The starting design is a 65-residue minibinder that lays two helices against a bacterial hemerythrin domain-containing protein.

Target sequence: MHALELLKQQHEEVSKLFKKYEKLADHDDEERQELFEQIADRLGAHAKIEELYFYPAMKKDDTEDDLREAVEEHLVVKRLIADLISMDAADEEFDAKMKVLQENVEHHVEEEEKDLFKSARKLLTKEQLEDLGIQMEEEFDTLMEGEPRMDVPEETDRAAPI

Starting binder sequence: SFLRSLENMLKAFQYYYKDNYENYGPEEAEEYAEYFMEEFIKHIERHERYMARKGLGFFSFLFRR

Predicted starting complex, target first:
């Protein structure tokens, strides 16, 4: 699976988890917490493989500004995750913050799939995308073994470098 | 696997350090290298936590009656 197919699949998986969260009854606090943890882990790992592999492969003079915007959007998401980790799923503010998280993730995903994926198809060959996809998937699976959300609060001071 | 992910990280480092140095100069390459080293260490620490949890499960197994 090449890099863009992998990233799109991961975007869709997170979207499904957010939809599941939206459908929970008011008193399902334990399941809210569990869904948040799954979302946070996937978002943390997803951002990491983009920052380690995808964005460096995409770096050129004419993409640099778009990549800097992308990592700033990651920082917003990381800060929201860090806040939610410190909150109780029973708090009314938790659901409000989850909605803000969802909106920021959806905005980032939309811009990435619209603009950055177009740039990727112009800049990278099919073979490069396939090689990236293998590396990124292996990294993602490894990260998911270690509850990657737990690293996010330490990554909120500044965006990843481009 | 963990070892394969380490290998992939090191391959990416070799390539992107050189790419940054050649296209953007030594200061950019050093910034990338500092970032990579932080991420590489965190990756190892994350794996150590995973293995520690398995080890605790293993000890519980040994003392079960």
């Amino acid at each position: 699976m090449h890099a863009l197919e992998l990233l799109k699949q991961q975007h869709e998986e997170v979207s499904k988890l957010f939809k599941k969260y939206e459908k929970l009854a008011d008193h399902d606090d334990e399941e809210r917490q569990e869904l948040f943890e799954q979302i946070a882990d996937r978002l943390g790992a997803h951002a990491k493989i983009e920052e380690l592999y995808f964005y460096p492969a995409m770096k050129k003079d004419d993409t640099e500004d778009d990549l800097r915007e992308a990592v700033e959007e990651h920082l917003v998401v990381k800060r929201l995750i860090a806040d939610l980790i410190s909150m109780d799923a029973a708090d009314e503010e938790f659901d409000a913050k989850m909605k803000v998280l969802q909106e920021n993730v959806e905005h980032h995903v939309e811009e990435e799939e619209k603009d950055l994926f177009k740039s990727a198809r112009k800049l990278l060959t099919k073979e490069q995308l396939e090689d990236l996809g293998i590396q990124m998937e292996e990294e993602f699976d490894t990260l998911m073994e270690g509850e990657p959300r737990m690293d996010v609060p330490e990554e909120t001071d500044r965006a990843a470098p481009i | 696997s963990f070892l394969r992910s380490l290998e992939n990280m090191l391959k990416a480092f070799q390539y992107y350090y050189k790419d940054n140095y050649e296209n953007y100069g030594p200061e950019e390459a050093e910034e990338y290298a500092e970032y990579f080293m932080e991420e590489f260490i965190k990756h190892i620490e994350r794996h150590e936590r995973y293995m520690a949890r398995k080890g605790l499960g293993f000890f519980s197994f040994l003392f079960r009656r």

Binder helix 1 runs from target E138 and T142, past target L52 and Y53, to target K59. Helix 2 returns by way of target P161, K48, L143 and D151. All structures and outcomes here are computed, and none is measured in an experiment. Below, residues belong to the binder unless marked as the target's.

## Design 1

What does Y16N do to the starting design?

Result: Predicted affinity is about the same, so the start remains the running best. In helix 1, tyrosine rests against target P56 and A57, while the smaller asparagine reaches only the proline. The ring appears dispensable.

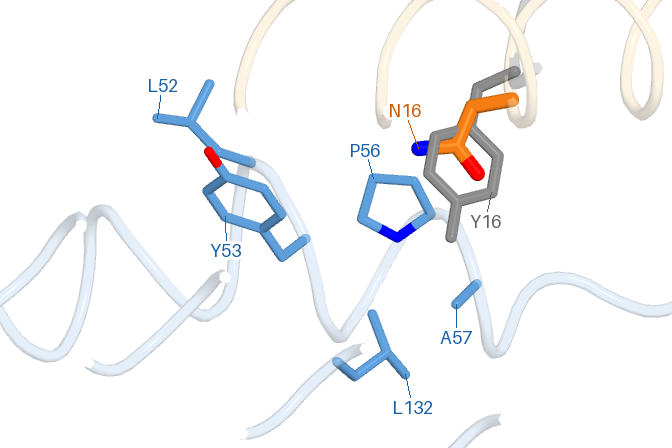
Y16N is shown with the old side chain in gray, the new one in orange and target residues, including P56 and A57, in blue. Dashes in these pictures mark polar contacts in a single prediction; the text follows the consensus of the predictions, so the two can differ.

## Design 2

How does N20D+R46S fare?

Result: Predicted affinity increases, making this the running best. In helix 1, D20 turns a hydrogen bond with target K59 into a salt bridge. In helix 2, S46 gives up arginine's salt bridge to target D151 and only grazes the surface. The new charge pair may outweigh that loss, but neither change is tested alone.

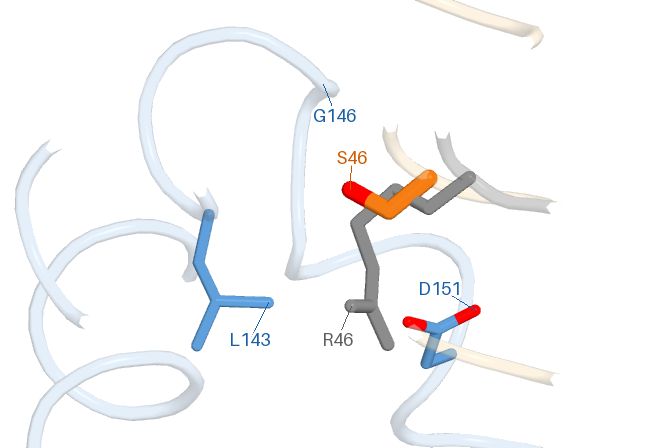
R46S is shown beside target L143, G146 and D151.

## Design 3

What follows from S5V+K42L+H43F+E45F?

Result: Predicted affinity decreases sharply, and design 2 stays the running best. Polar side chains become hydrophobic, removing the groups that link K42 to target E155 and H43 to target E139. The variant cannot be placed reliably, so its contacts are unknown and no single change can be blamed.

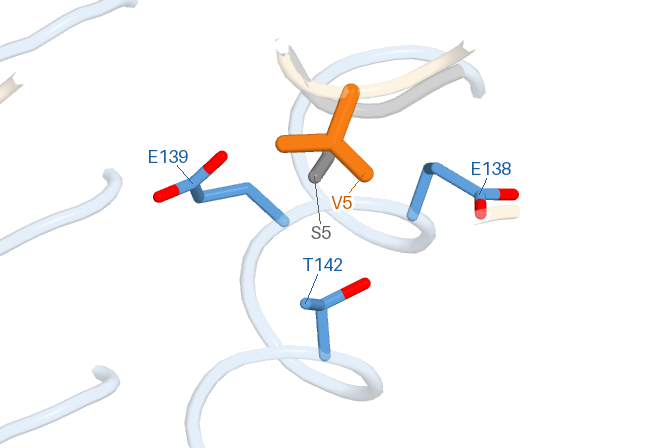
S5V is shown near target E138, E139 and T142, with the variant laid onto the earlier design's pose.

## Design 4

What about N8R+Y16N+H43R+S46R?

Result: There is a large decrease in predicted affinity, and the changes are dropped. Arginines replace residues lying by target Q135, E139 and D151. Positive charge might seem suited to this acidic surface, but no dependable pose emerges to explain the outcome.

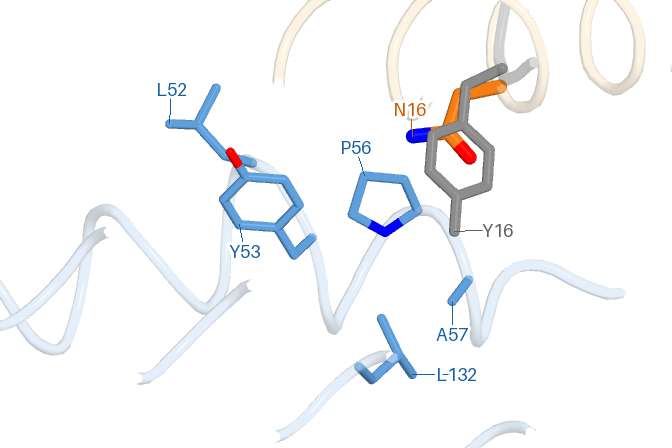
Y16N is shown with target Y53, P56 and A57.

## Design 5

What does S5V do alone?

Result: Predicted affinity decreases, so serine stays. In helix 1, serine touches target T142, and valine extends this to target E138 and E139. Meanwhile H43 loses its contact with target T142. A branched, nonpolar group may crowd this polar spot despite touching more of it.

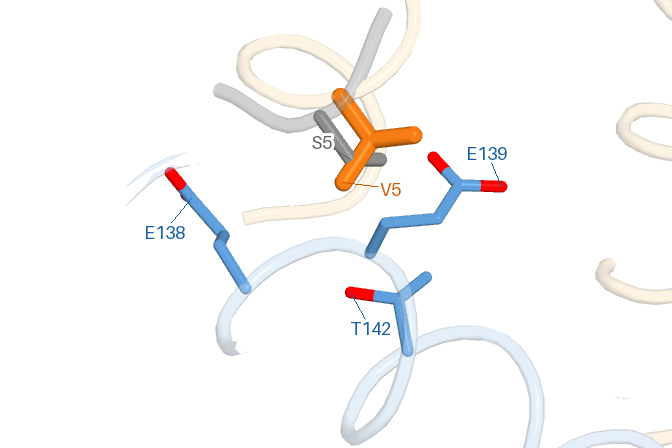
S5V is shown against target E138, E139 and T142.

## Design 6

How does the interface respond to M9E?

Result: The change decreases predicted affinity and is discarded. Methionine in helix 1 lies against target L52 and E139. Glutamate keeps the backbone hydrogen bond to target Y53, but loses the leucine and brings a negative charge beside target E139. Lost hydrophobic contact and repulsion probably both contribute.

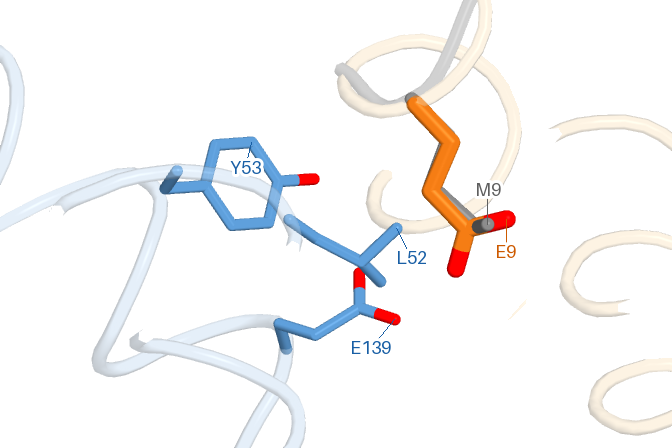
M9E is shown with target L52, Y53 and E139.

## Design 7

What is the effect of Y50V?

Result: Predicted affinity holds roughly steady, and design 2 remains the running best. Valine touches target E145 from helix 2 as tyrosine does, suggesting that this contact needs no aromatic ring.

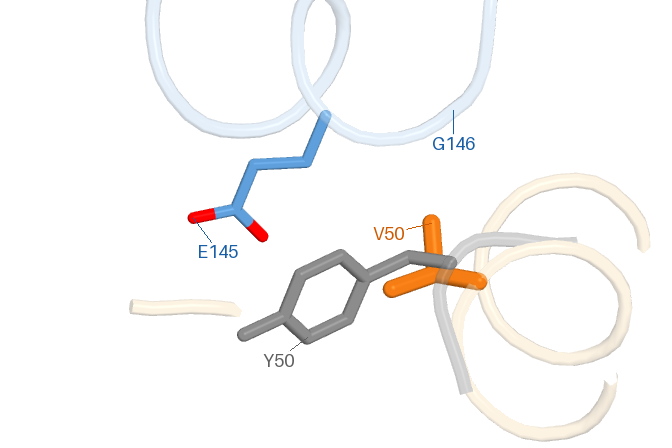
Y50V is shown beside target E145 and G146.

## Design 8

Where does S1N+E39Q lead?

Result: Predicted affinity decreases, and neither change is kept. At the binder's tip, N1 loses serine's backbone hydrogen bond to target E138. In helix 2, Q39 still meets target L52 and escapes the like charge of target E155, but forfeits the salt bridge to target K48. Either loss could be responsible, and new polar contacts elsewhere apparently do not compensate.

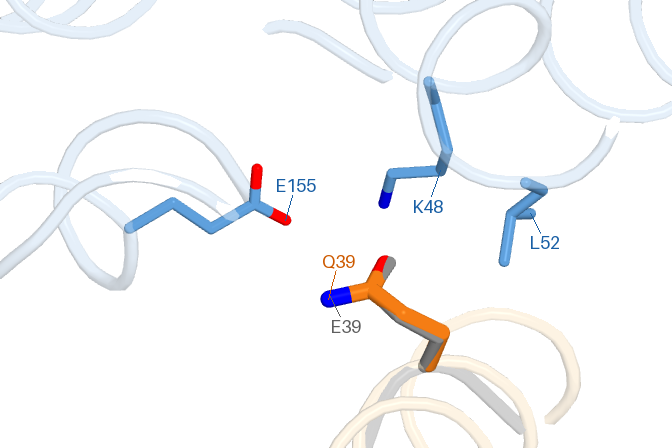
E39Q is shown with target K48, L52 and E155.

## Design 9

What happens with M9A+R53A?

Result: Predicted affinity decreases greatly, leaving design 2 in place. Alanine is too short to reproduce M9's reach to target L52, and its side chain cannot make R53's hydrogen bond to the backbone of target E145. With no reliable pose, these remain possible causes only.

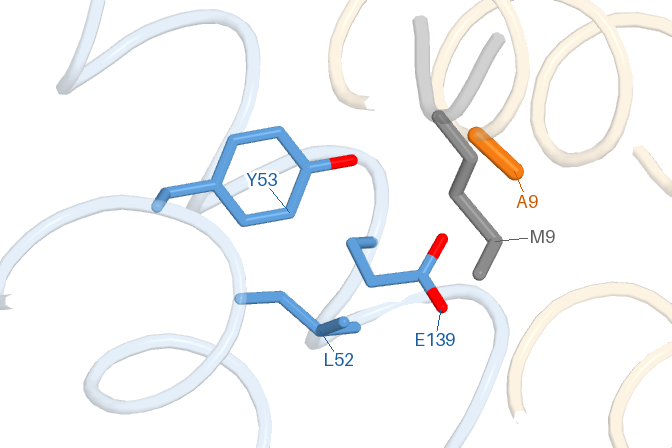
M9A is shown near target L52, Y53 and E139.

## Design 10

How does A12T+Y24L compare with the running best?

Result: A steep decrease in predicted affinity rules the pair out. Beforehand, A12 sits against target Y53, while Y24 leans on target K59 and hydrogen-bonds to target D61. Threonine adds a polar branch and leucine lacks tyrosine's hydroxyl, but the variant's placement is too uncertain to say which matters.

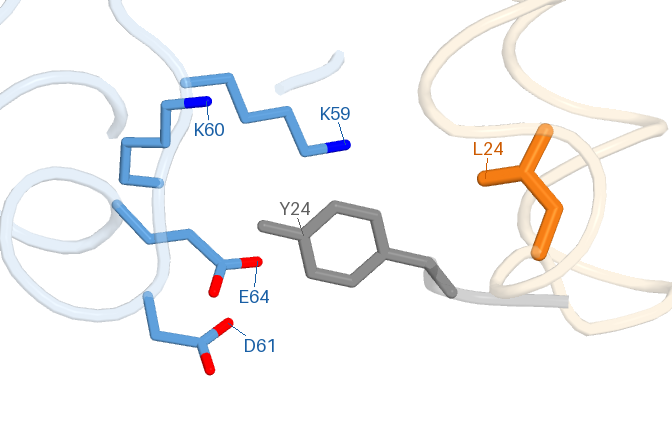
Y24L is shown near target K59 and D61, with the variant laid onto the earlier design's pose.

## Design 11

What comes of Y35W?

Result: Predicted affinity increases, and this becomes the running best. Tryptophan in helix 2 keeps tyrosine's contacts with target L52, A160 and P161 and also reaches target E51. Its broader ring system probably covers this largely hydrophobic patch between helix and loop more fully.

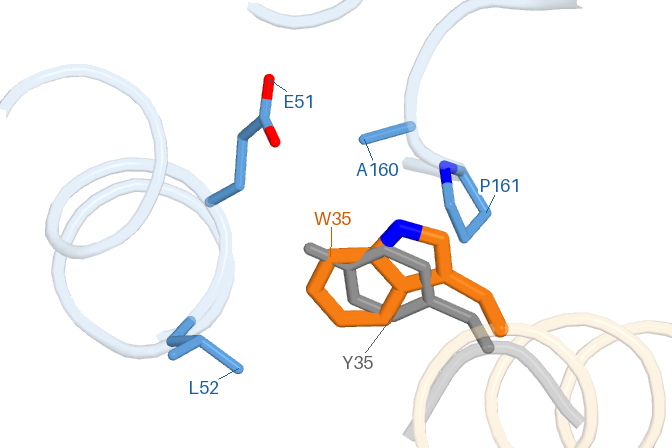
Y35W is shown against target E51, L52, A160 and P161.

## Design 12

What does L6A+Y16N+D19Y+H43F do?

Result: The set increases predicted affinity and is carried forward as the running best. In helix 2, F43 trades histidine's hydrogen bond to target E139 for close contact with target E139, T142 and L143. In helix 1, Y19 hydrogen-bonds to the backbone of target K59, where aspartate has no lasting contact. N16 only brushes the target, and position 6 has no stable partner there before or after. The unchanged S5 gains hydrogen bonds to target T142 and the backbone of target E138. F43 and Y19 are plausible contributors, though this design cannot separate them.

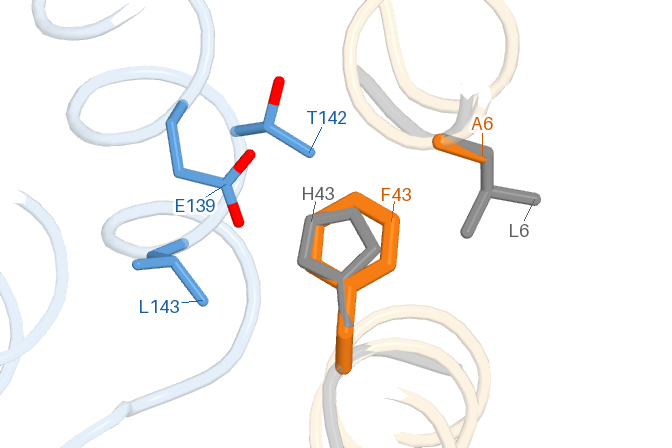
H43F and L6A are shown with target E139, T142 and L143.

## Design 13

How does Y50H fare?

Result: Predicted affinity is essentially unchanged, so tyrosine stays. Histidine lies against target E145, as tyrosine and valine do, which points to a tolerant position.

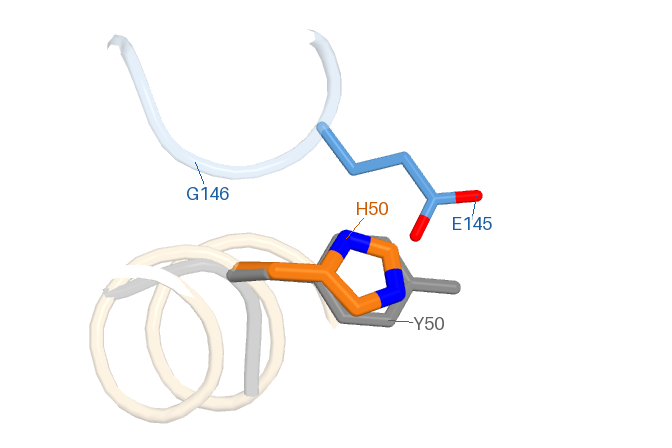
Y50H is shown beside target E145 and G146.

## Design 14

What follows from E38H?

Result: There is no clear shift in predicted affinity, and design 12 remains the running best. Neither side chain at this helix 2 position stays in touch with the target, which probably explains the indifference.

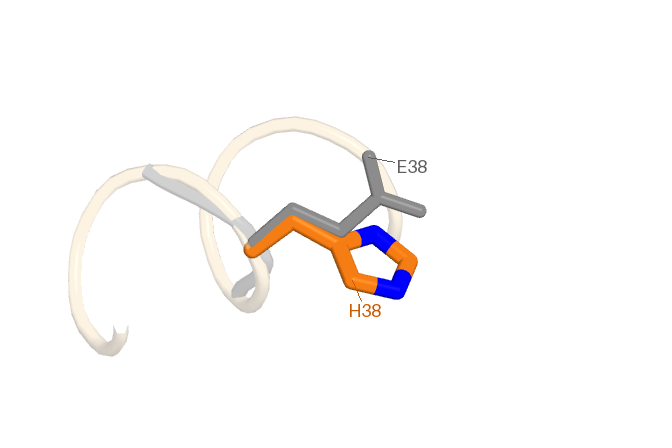
E38H is shown with no target residue close enough to draw.

## Design 15

What is the effect of F43N?

Result: Predicted affinity decreases sharply, so phenylalanine is retained. Its ring spans target E139, T142 and L143, whereas small, polar asparagine hardly reaches that patch. F36 also loses contact with target L52. This single change suggests that nonpolar bulk at position 43 is an important support for the running best.

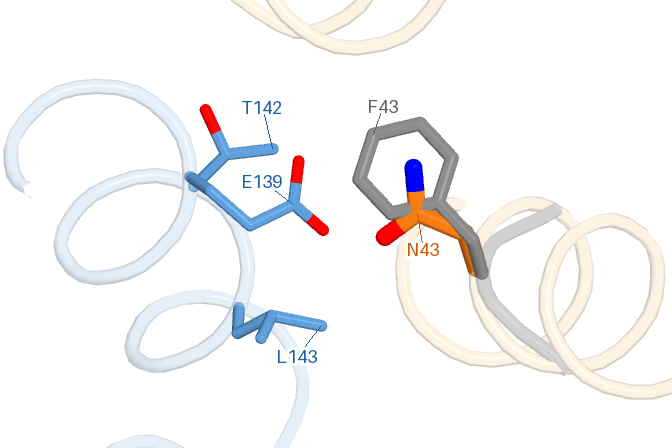
F43N is shown against target E139, T142 and L143.

## Design 16

What happens with A12V?

Result: Predicted affinity stays about level, and the change is not adopted. Both side chains rest on target Y53, so there seems to be room for a slightly larger group but no reward for it.

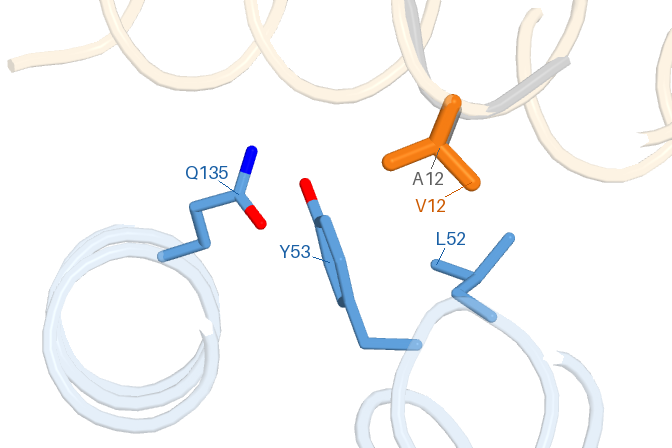
A12V is shown with target L52, Y53 and Q135.

## Design 17

Where does A12M+Y19F+E28Q+F43I lead?

Result: Predicted affinity decreases by a wide margin, and the set is dropped. It removes the hydroxyl of Y19 and the charge of E28, residues that both engage target K59. It also adds bulk by target Y53 and replaces the ring lying on target L143. No trustworthy pose is available to tell these effects apart.

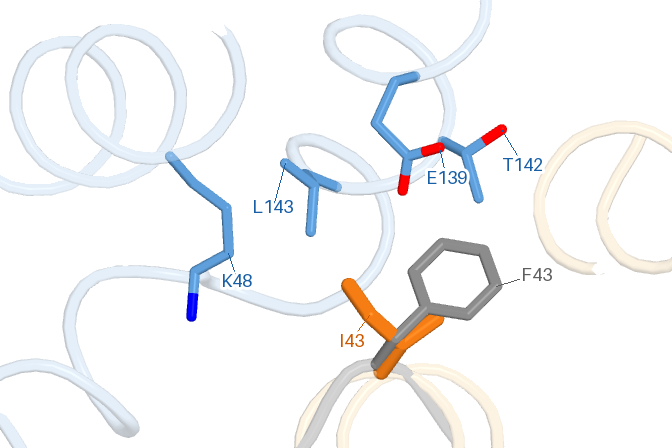
F43I is shown near target K48, E139, T142 and L143.

## Design 18

What does W35Y do in this setting?

Result: The reversal greatly decreases predicted affinity, so tryptophan stays. Tyrosine holds on to target A160 and P161 but not target E51 or L52, and M9 and F36 lose that leucine too. The loss is larger than the gain in design 11, suggesting that W35 now helps seat other residues as well.

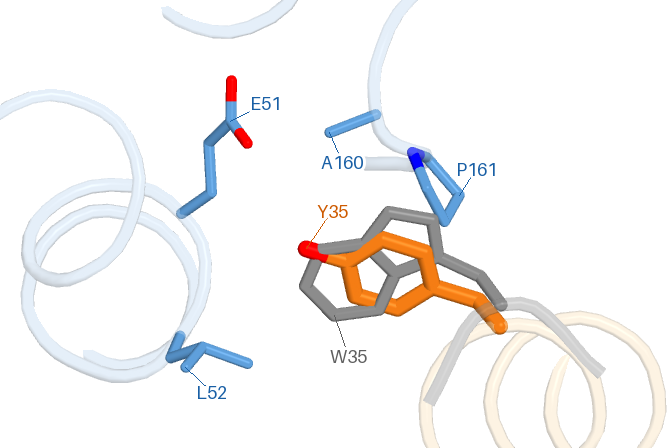
W35Y is shown against target E51, L52, A160 and P161.

## What the target wants

Design 12 is the best overall, with a confidently modelled interface and a large increase in predicted affinity over the start. It carries L6A+Y16N+D19Y+N20D+Y35W+H43F+R46S.

Final binder sequence: SFLRSAENMLKAFQYNYKYDYENYGPEEAEEYAEWFMEEFIKFIESHERYMARKGLGFFSFLFRR

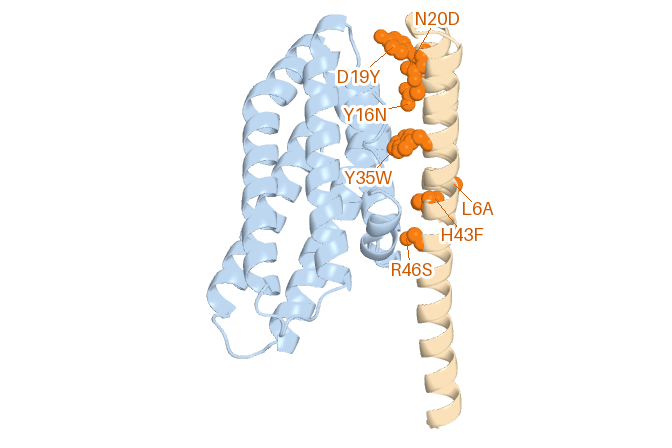
The final complex is shown with the target in pale blue, the binder in pale orange and side chains that differ from the start as orange spheres.

Although this target is rich in acidic residues, the predictions favor large hydrophobic side chains at the heart of the interface: W35 over target L52, A160 and P161, F43 across target E139, T142 and L143, and M9 against target L52. They also prefer small, polar S5 to valine beside target T142.

Around that core, they appear to favor Y19, D20, Y24 and E28 gathered about target K59, and acidic E39 facing target K48, though this evidence comes only from combined changes. Positions 16, 38 and 50 tolerate the single changes tried, and position 12 accepts valine.

The predictions argue against an acid at position 9, a smaller ring at 35 and a small polar residue at 43. They also disfavor the tested batches of added arginines or of hydrophobic replacements for polar residues.